Substitutions in a minibinder against an archaeal acyl dehydratase

The target was an acyl dehydratase from Archaea.

Target sequence: MSVVEVGDTAMIETELTQEDIETFAALSGDSNPLHLDEEYAATTRFDGRIAHGILTASVISAAMTELPGSAIYLRQDLRFENPVYPGDIVRGEVEVVSREGEDRFRVDTKAFIIEDDERTTRVINGEGEILSIADDIS

Starting binder sequence: MTTKEFLRILKAALDYMGFDQFGKVLTIESENGNPTAIRVVRAEDYDDPDGTHREFYIENGEAKSKEVKNQ

Computed backbone of the complex, before any changes:
């Protein structure tokens, strides 16, 4: 039963599949052929379908839940830097970098492609501002 | 805002970003965990006080957007 401290880190890895992309498209209504139509996507500079950037950002949100306490977002900035392809392993990494108030913290939030258990490409560079509150005792 | 309303402004913001999403920054603003707006700005304009961004929001149940100066 604790809250975050500056320097706390967490991470989550997940494979992003074409099934995940199709599910997100149905949920969000973003059916852009870049994400869904292999023949169309092959004509683009990406040479294939890519995940929605915001879907990739979900790995950051998942990593945030691994920090102590409960995080309530006040803001999330996302810079999408590189594409994620179906089947890529993505790691969301979060680090609490400063305390901004009594229960308010700034969190560095990044996502990377993972190959052979190592980061290769940064796909998201972002920053969150959160309220960190104690979990209910269970 | 409702989840349906948020998904509508999210779709609008993603449509605005188009295929050039990698030159843009997306910000989700919230109050106590409830989203209130989405902003999109070109990466080169992110720190430019003379630049602009597009803000997506709900007004009277309808998805709207407007161009806003960064400053």
């Amino acid at each position: 039963m604790s809250v975050v401290e500056v320097g706390d880190t967490a991470m989550i890895e997940t494979e992003l599949t074409q099934e995940d992309i199709e599910t997100f498209a149905a949920l969000s209504g973003d059916s852009n052929p870049l994400h869904l139509d292999e023949e169309y996507a092959a004509t683009t500079r990406f040479d294939g379908r890519i995940a929605h950037g915001i879907l990739t950002a979900s790995v950051i949100s998942a990593a945030m839940t691994e920090l102590p306490g409960s995080a309530i977002y006040l803001r999330q900035d996302l810079r999408f830097e590189n594409p994620v392809y179906p089947g890529d392993i993505v790691r969301g990494e979060v680090e609490v970098v400063s305390r901004e108030g009594e229960d308010r913290f700034r969190v560095d939030t990044k996502a990377f492609i993972i190959e052979d258990d190592e980061r290769t490409t940064r796909v998201i560079n972002g920053e969150g501002e959160i309220l960190s509150i104690a979990d209910d005792i269970s | 805002m409702t989840t349906k309303e948020f998904l509508r402004i999210l779709k609008a913001a993603l449509d605005y970003m188009g295929f050039d999403q990698f030159g843009k920054v997306l910000t989700i603003e919230s109050e106590n965990g409830n989203p209130t707006a989405i902003r999109v700005v070109r990466a080169e304009d992110y720190d430019d006080p003379d630049g602009t961004h597009r803000e997506f929001y709900i007004e009277n149940g309808e998805a709207k957007s407007k161009e806003v100066k960064n400053q």

All structures and binding effects described here were predicted by computation, and none was measured.

Candidate 1. After L7S in the first helix of the starting binder, the predicted affinity for the target was lower. L7 had rested against target L27, whereas serine only grazed target L27 and S28. The small polar side chain probably gave up a useful hydrophobic contact. The starting design remained the template, the best design so far and the basis of the next candidate.

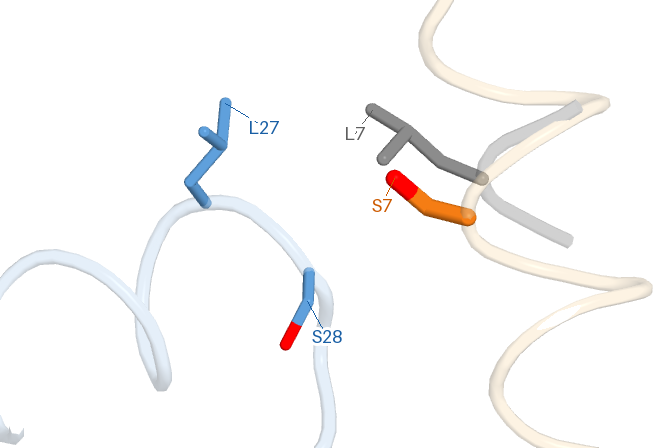
Binder substitution L7S, with the old side chain in gray, the new one in orange, and target L27 and S28 in blue. Dashes in these pictures mark polar contacts in a single prediction; the discussion ignores those that don't recur across predictions.

Candidate 2. K24Y, within the binder's first strand, was predicted to favor binding to the target. Lysine and tyrosine alike made only glancing contact with target L78, R79 and F80, so the contacts did not explain the gain. Tyrosine's general preference for strands may have contributed. K24Y was carried into the template.

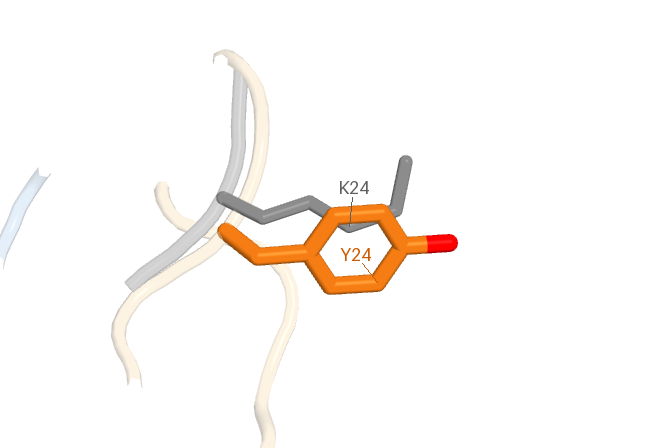
Binder substitution K24Y, with no target residue near enough to be drawn.

Candidate 3. If F22D were made, the prediction indicated, binding would probably be severely compromised. From a binder loop, F22 had nestled among target F46, I50, F80, E81, N82 and P83. Aspartate kept only the contact with E81 and formed a salt bridge to target R45. Neither that bridge nor new contacts from binder L10, K11 and F19 appeared to make up for taking the ring out of a largely hydrophobic pocket. The template kept F22.

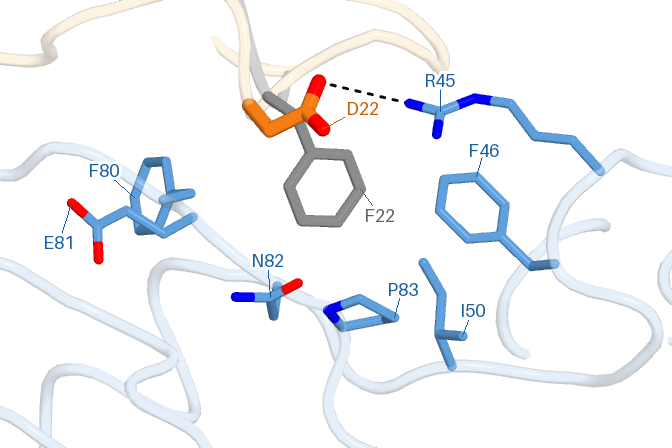
Binder substitution F22D among target R45, F46, I50, F80, E81, N82 and P83.

Candidate 4. The binder was changed by F22W, and what followed for predicted binding was a large impairment. Tryptophan reached most of the same target residues as phenylalanine but lost I50. That difference seemed small for such a drop, though the larger ring may have fitted the pocket poorly. The substitution was dropped.

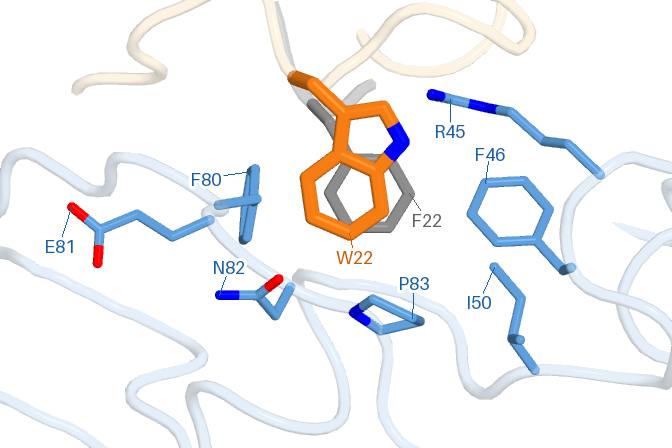
Binder substitution F22W, with target residues including F46, I50, F80 and P83.

Candidate 5. After Y46I in a binder loop, the computed affinity fell. Y46 had lain against target D77 and hydrogen-bonded to it, while isoleucine made no lasting contact with the target. The loss probably reflected both the shorter reach and the missing hydroxyl, a good partner for a carboxylate. The template was unchanged.

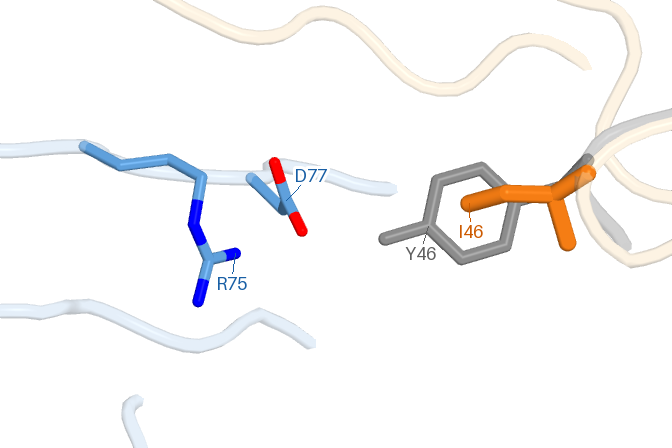
Binder substitution Y46I near target R75 and D77.

Candidate 6. K11S/N32I, within the binder's first helix and a loop, disfavored binding in the prediction. K11 had leaned on target G29, but serine only skimmed target S28 and G29. At binder position 32, faint contacts with target I72, L74 and L131 gave way to firmer packing against I72. The lost helix contact may have outweighed that gain, but neither substitution was tested alone. Both were discarded.

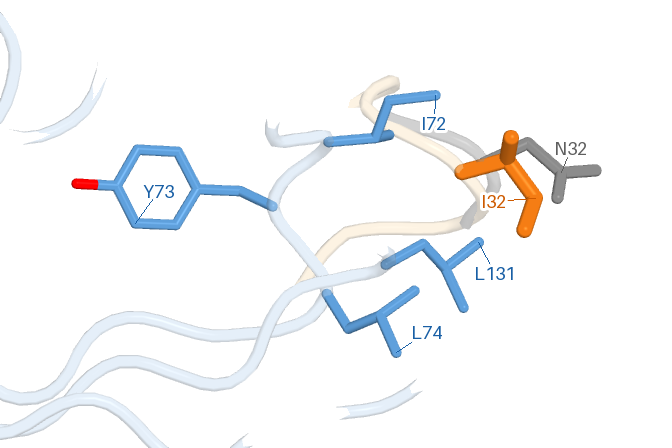
Binder substitution N32I beside target I72, Y73, L74 and L131.

Candidate 7. With V25D in the binder's first strand, binding was expected to be compromised. Aspartate preserved valine's contact with target R79 and added a salt bridge to it. Elsewhere, binder L10 and A43 gained contacts, while binder Q21 lost its hydrogen bond to the backbone of target G53. That loss, or aspartate's weaker preference for strands, may have cost more than the charge pair returned. V25 stayed in the template.

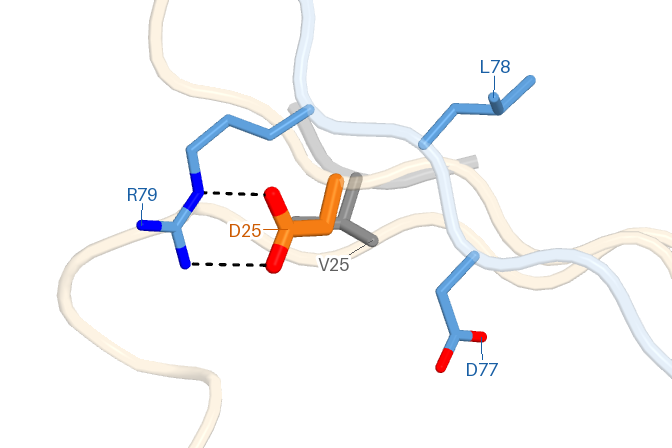
Binder substitution V25D alongside target D77, L78 and R79.

Candidate 8. The binder received F22N, and the predicted consequence was impaired binding. Asparagine contacted target E81 and N82 and hydrogen-bonded to the N82 backbone, but gave up target F46, I50, F80 and P83. Binder G23 and Y24 gained backbone hydrogen bonds with target F80, and binder D20 met target F46. These additions may explain why the drop was smaller than with aspartate or tryptophan. The candidate was set aside.

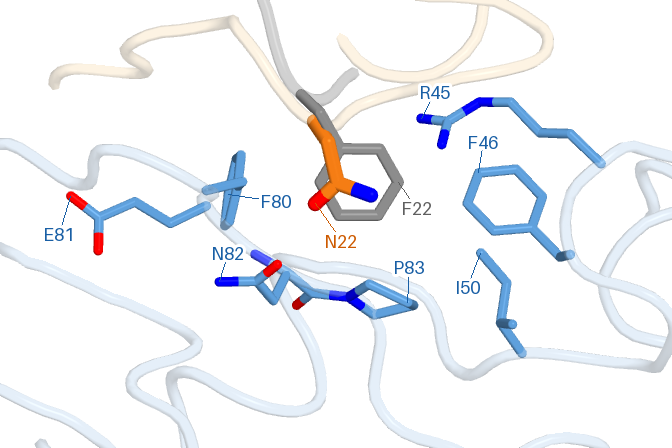
Binder substitution F22N, with target residues including F46, F80, E81 and N82.

Candidate 9. After L7Y/L26Y, the modelled affinity was lower. In the binder's helix, position 7 moved from target L27 to F24 and S28. In its strand, position 26 kept both its backbone pairing with target L78 and its contact with target F80. Binder L10 gained target I54, but binder K11 lost target G29 and binder L14 lost target D30 and I54. The added bulk may have displaced the helix, though neither tyrosine could be singled out. Neither was kept.

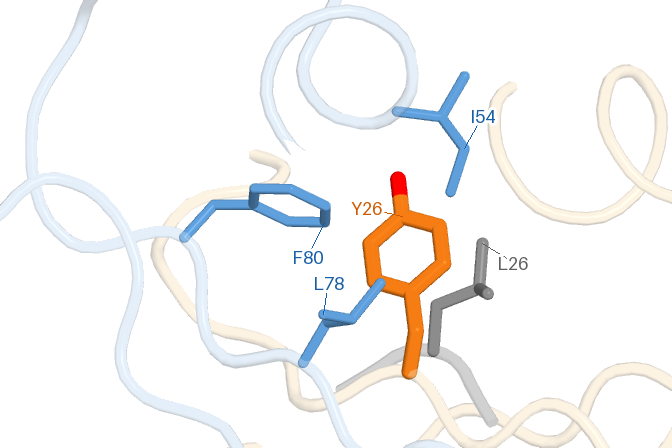
Binder substitution L26Y next to target I54, L78 and F80.

Candidate 10. L14N, within the binder's first helix, had a roughly neutral influence on predicted binding. Leucine's packing against target D30 and I54 was replaced by a hydrogen bond to D30. Binder L7 and L10 picked up target S28 and I54, respectively, while binder Q21 lost its bond to target G53. Gains and losses apparently balanced, and the template retained L14.

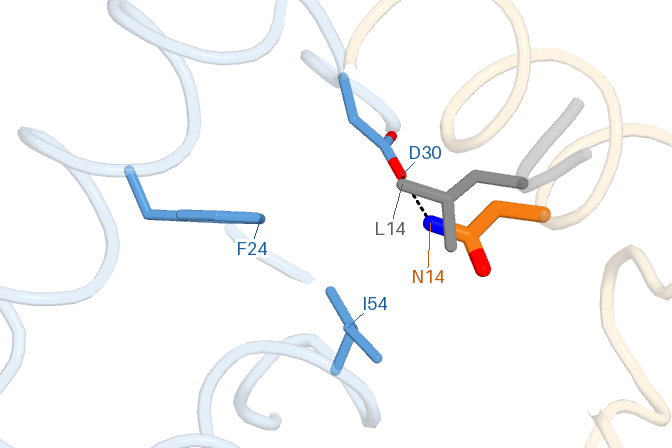
Binder substitution L14N with target F24, D30 and I54.

Candidate 11. If Q21E were made, binding would probably be improved, according to the prediction. In this binder loop, glutamate maintained glutamine's hydrogen bond to the backbone of target G53 and added packing against target F80. A carboxylate is a strong acceptor for a backbone NH, so it may have anchored the loop more firmly with a side chain of similar length. Q21E joined K24Y in the template.

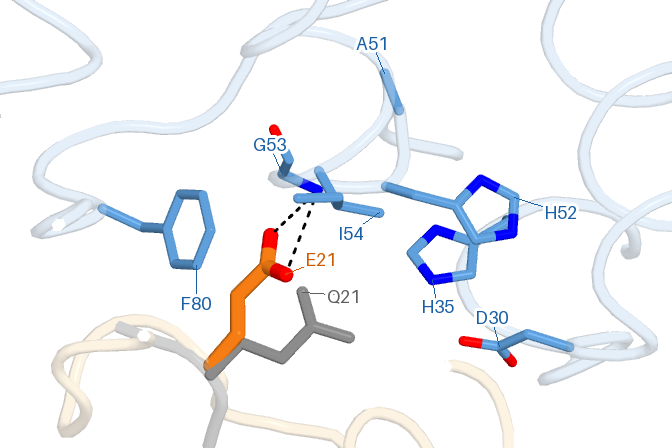
Binder substitution Q21E, with target residues including H52, G53, I54 and F80.

Candidate 12. The binder's first strand was changed by V25Q, and an impairment of computed binding followed. Glutamine lay against target R79 just as valine had, so the contacts offered no explanation. Together with V25D, the result suggested that a nonpolar, beta-branched residue suited this strand position better than a polar one. The template stayed as it was.

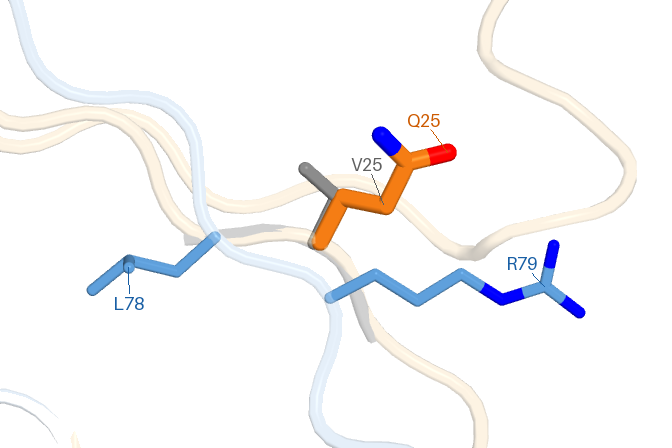
Binder substitution V25Q beside target L78 and R79.

Candidate 13. After T27Y in the same strand, the predicted affinity was much lower. Threonine had contacted target R75 and D77 and hydrogen-bonded to D77, whereas tyrosine retained only the packing against D77. Also lost were a salt bridge from binder D20 to target R45 and a backbone hydrogen bond from binder G33 to target Y73. The large ring may have disturbed the way the whole strand sat on the target. T27 was retained.

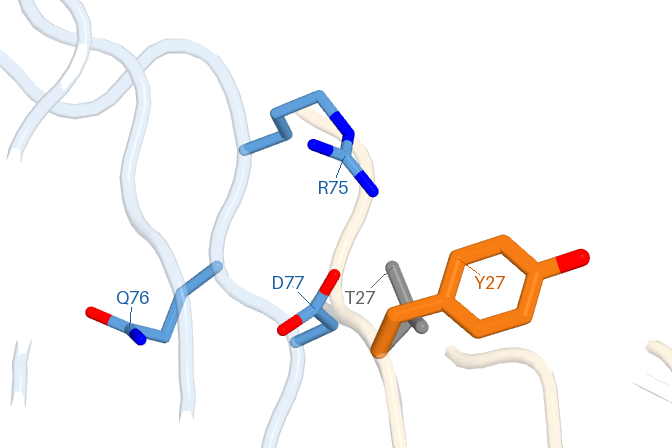
Binder substitution T27Y opposite target R75, Q76 and D77.

Candidate 14. L14M/F19D, within the binder's first helix and the following loop, was computed to favor binding. Methionine kept leucine's contact with target D30 and exchanged target I54 for F24. Aspartate preserved phenylalanine's contact with target L34 and added hydrogen bonds to target N32 and Y40, both able to donate to a carboxylate. Those bonds, methionine's flexible reach, or both could have produced the gain. The pair entered the template together, alongside Q21E/K24Y.

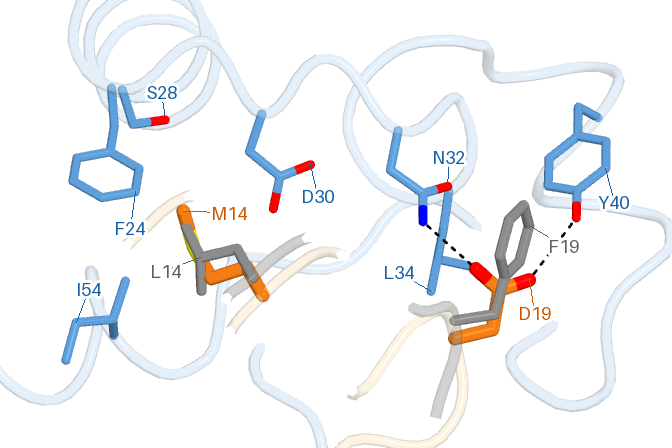
Binder substitutions L14M/F19D, with target residues including F24, D30, N32, L34, Y40 and I54.

Candidate 15. With Y24P in the binder's first strand, binding was expected to be badly compromised. Proline, like tyrosine, scarcely reached target L78, R79 and F80. However, binder E21 lost its contact with target F80 and binder Y46 lost its hydrogen bond to target D77, although binder M14 and Y46 made new packing contacts. Unlike lysine and tyrosine, proline lacks a backbone NH and tightly restricts the chain, so it probably distorted the strand. Y24 remained in the template.

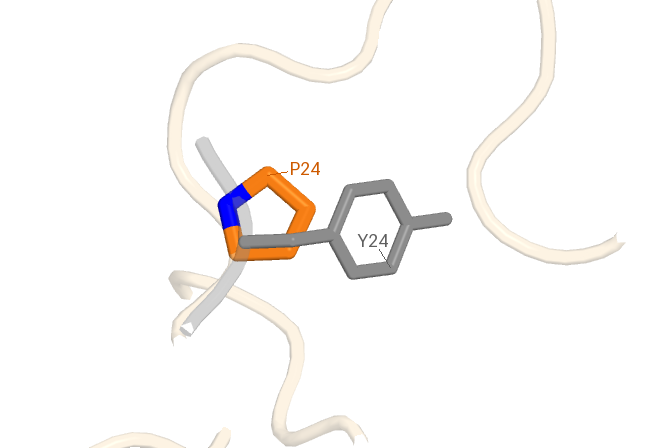
Binder substitution Y24P, with no target residue close enough to appear.

Candidate 16. The binder was altered by F22L/S30A, with essentially no net effect on predicted binding. In the loop, leucine held on to target F46, F80 and N82 but lost I50, E81 and P83, and neighboring binder E21 lost target F80. In the strand, alanine preserved serine's backbone pairing and packing with target L74. Leucine seemed an adequate hydrophobic replacement, though an offsetting benefit from S30A could not be excluded. The pair was not adopted.

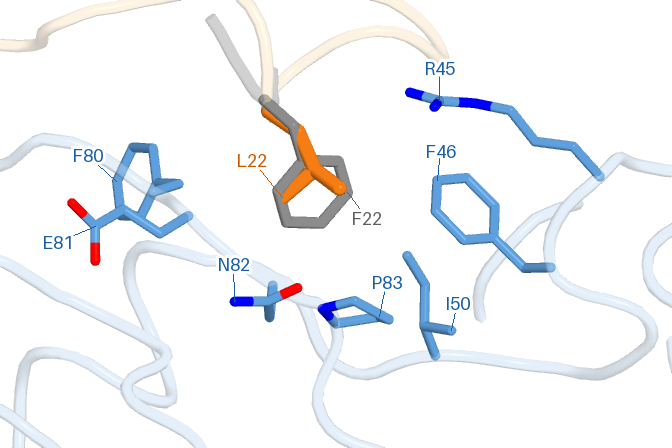
Binder substitution F22L, with target residues including F46, I50, F80 and N82.

Candidate 17. After E21I, the modelled affinity dropped sharply. Isoleucine still contacted target F80 from the binder loop, but could not hydrogen-bond to the backbone of target G53 as glutamine and glutamate had. Binder D19 also lost its bond to target Y40, and binder F22 lost target I50. This suggested that the polar anchor at position 21 helped to place its neighbors. The template kept E21.

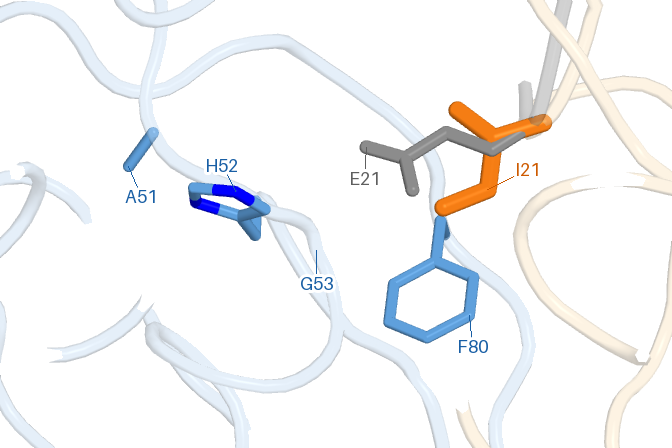
Binder substitution E21I near target A51, H52, G53 and F80.

Candidate 18. G23E, within the binder's first strand, had about a neutral influence on computed binding. Glycine had only brushed target F80, and glutamate found no consistent partner on the target. The position apparently had room for a side chain but gained nothing from this one. The template was left unchanged.

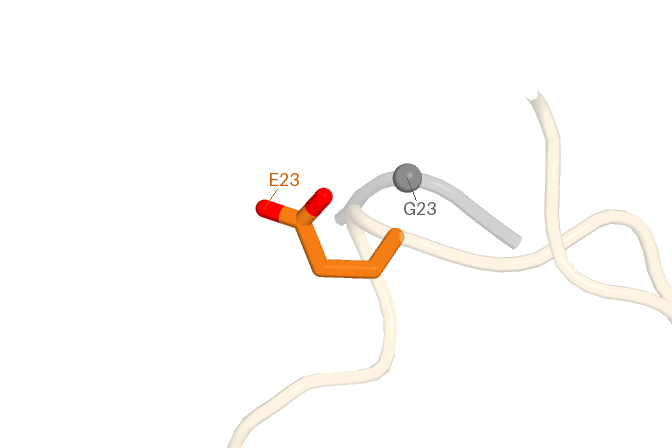
Binder substitution G23E, with no target residue within drawing range.

The best design overall was candidate 14, which carried L14M/F19D/Q21E/K24Y. It was predicted to bind far better than the starting design, and its interface was modelled with confidence.

Final binder sequence: MTTKEFLRILKAAMDYMGDDEFGYVLTIESENGNPTAIRVVRAEDYDDPDGTHREFYIENGEAKSKEVKNQ

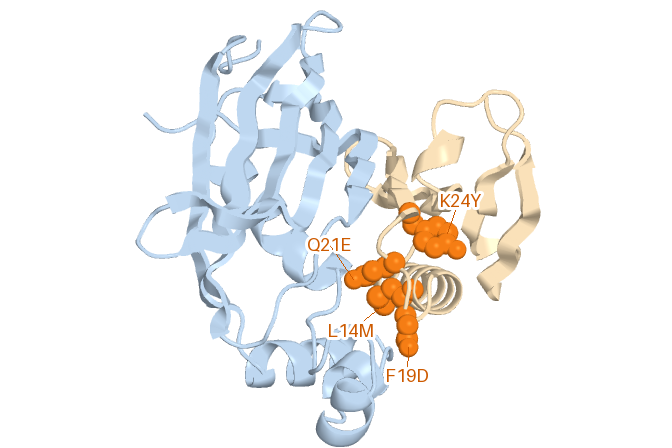
The final complex, with the target in pale blue, the binder in pale orange, and the side chains that differ from the start as orange spheres.

The predictions favored a binder whose first strand paired with the target's backbone, with binder L26, I28 and S30 bonding to target L78, Q76 and L74, and binder G33 continuing the pairing at target Y73. Along that strand, they preferred tyrosine at 24, valine at 25 against target R79, and a compact threonine at 27. Binder T27 and Y46 each offered a hydroxyl to target D77.

In the binder loop before the strand, the predictions favored a hydrophobic side chain of moderate size at 22, phenylalanine or possibly leucine, against target F46 and F80. Position 21 called for a hydrogen-bond acceptor for the backbone of target G53, with glutamate the best of those tried. Binder D19, bonding to target N32 and Y40, was favored in combination with M14 in the helix, where L7 and K11 were best left in place on the available evidence.

The largest predicted penalties came from aspartate or tryptophan at binder position 22, isoleucine at 21, proline at 24 and tyrosine at 27. New salt bridges at 22 and 25 did not make up for what they replaced. Overall, the predictions favored adding polar contacts while keeping the hydrophobic pocket filled and the paired strand undisturbed.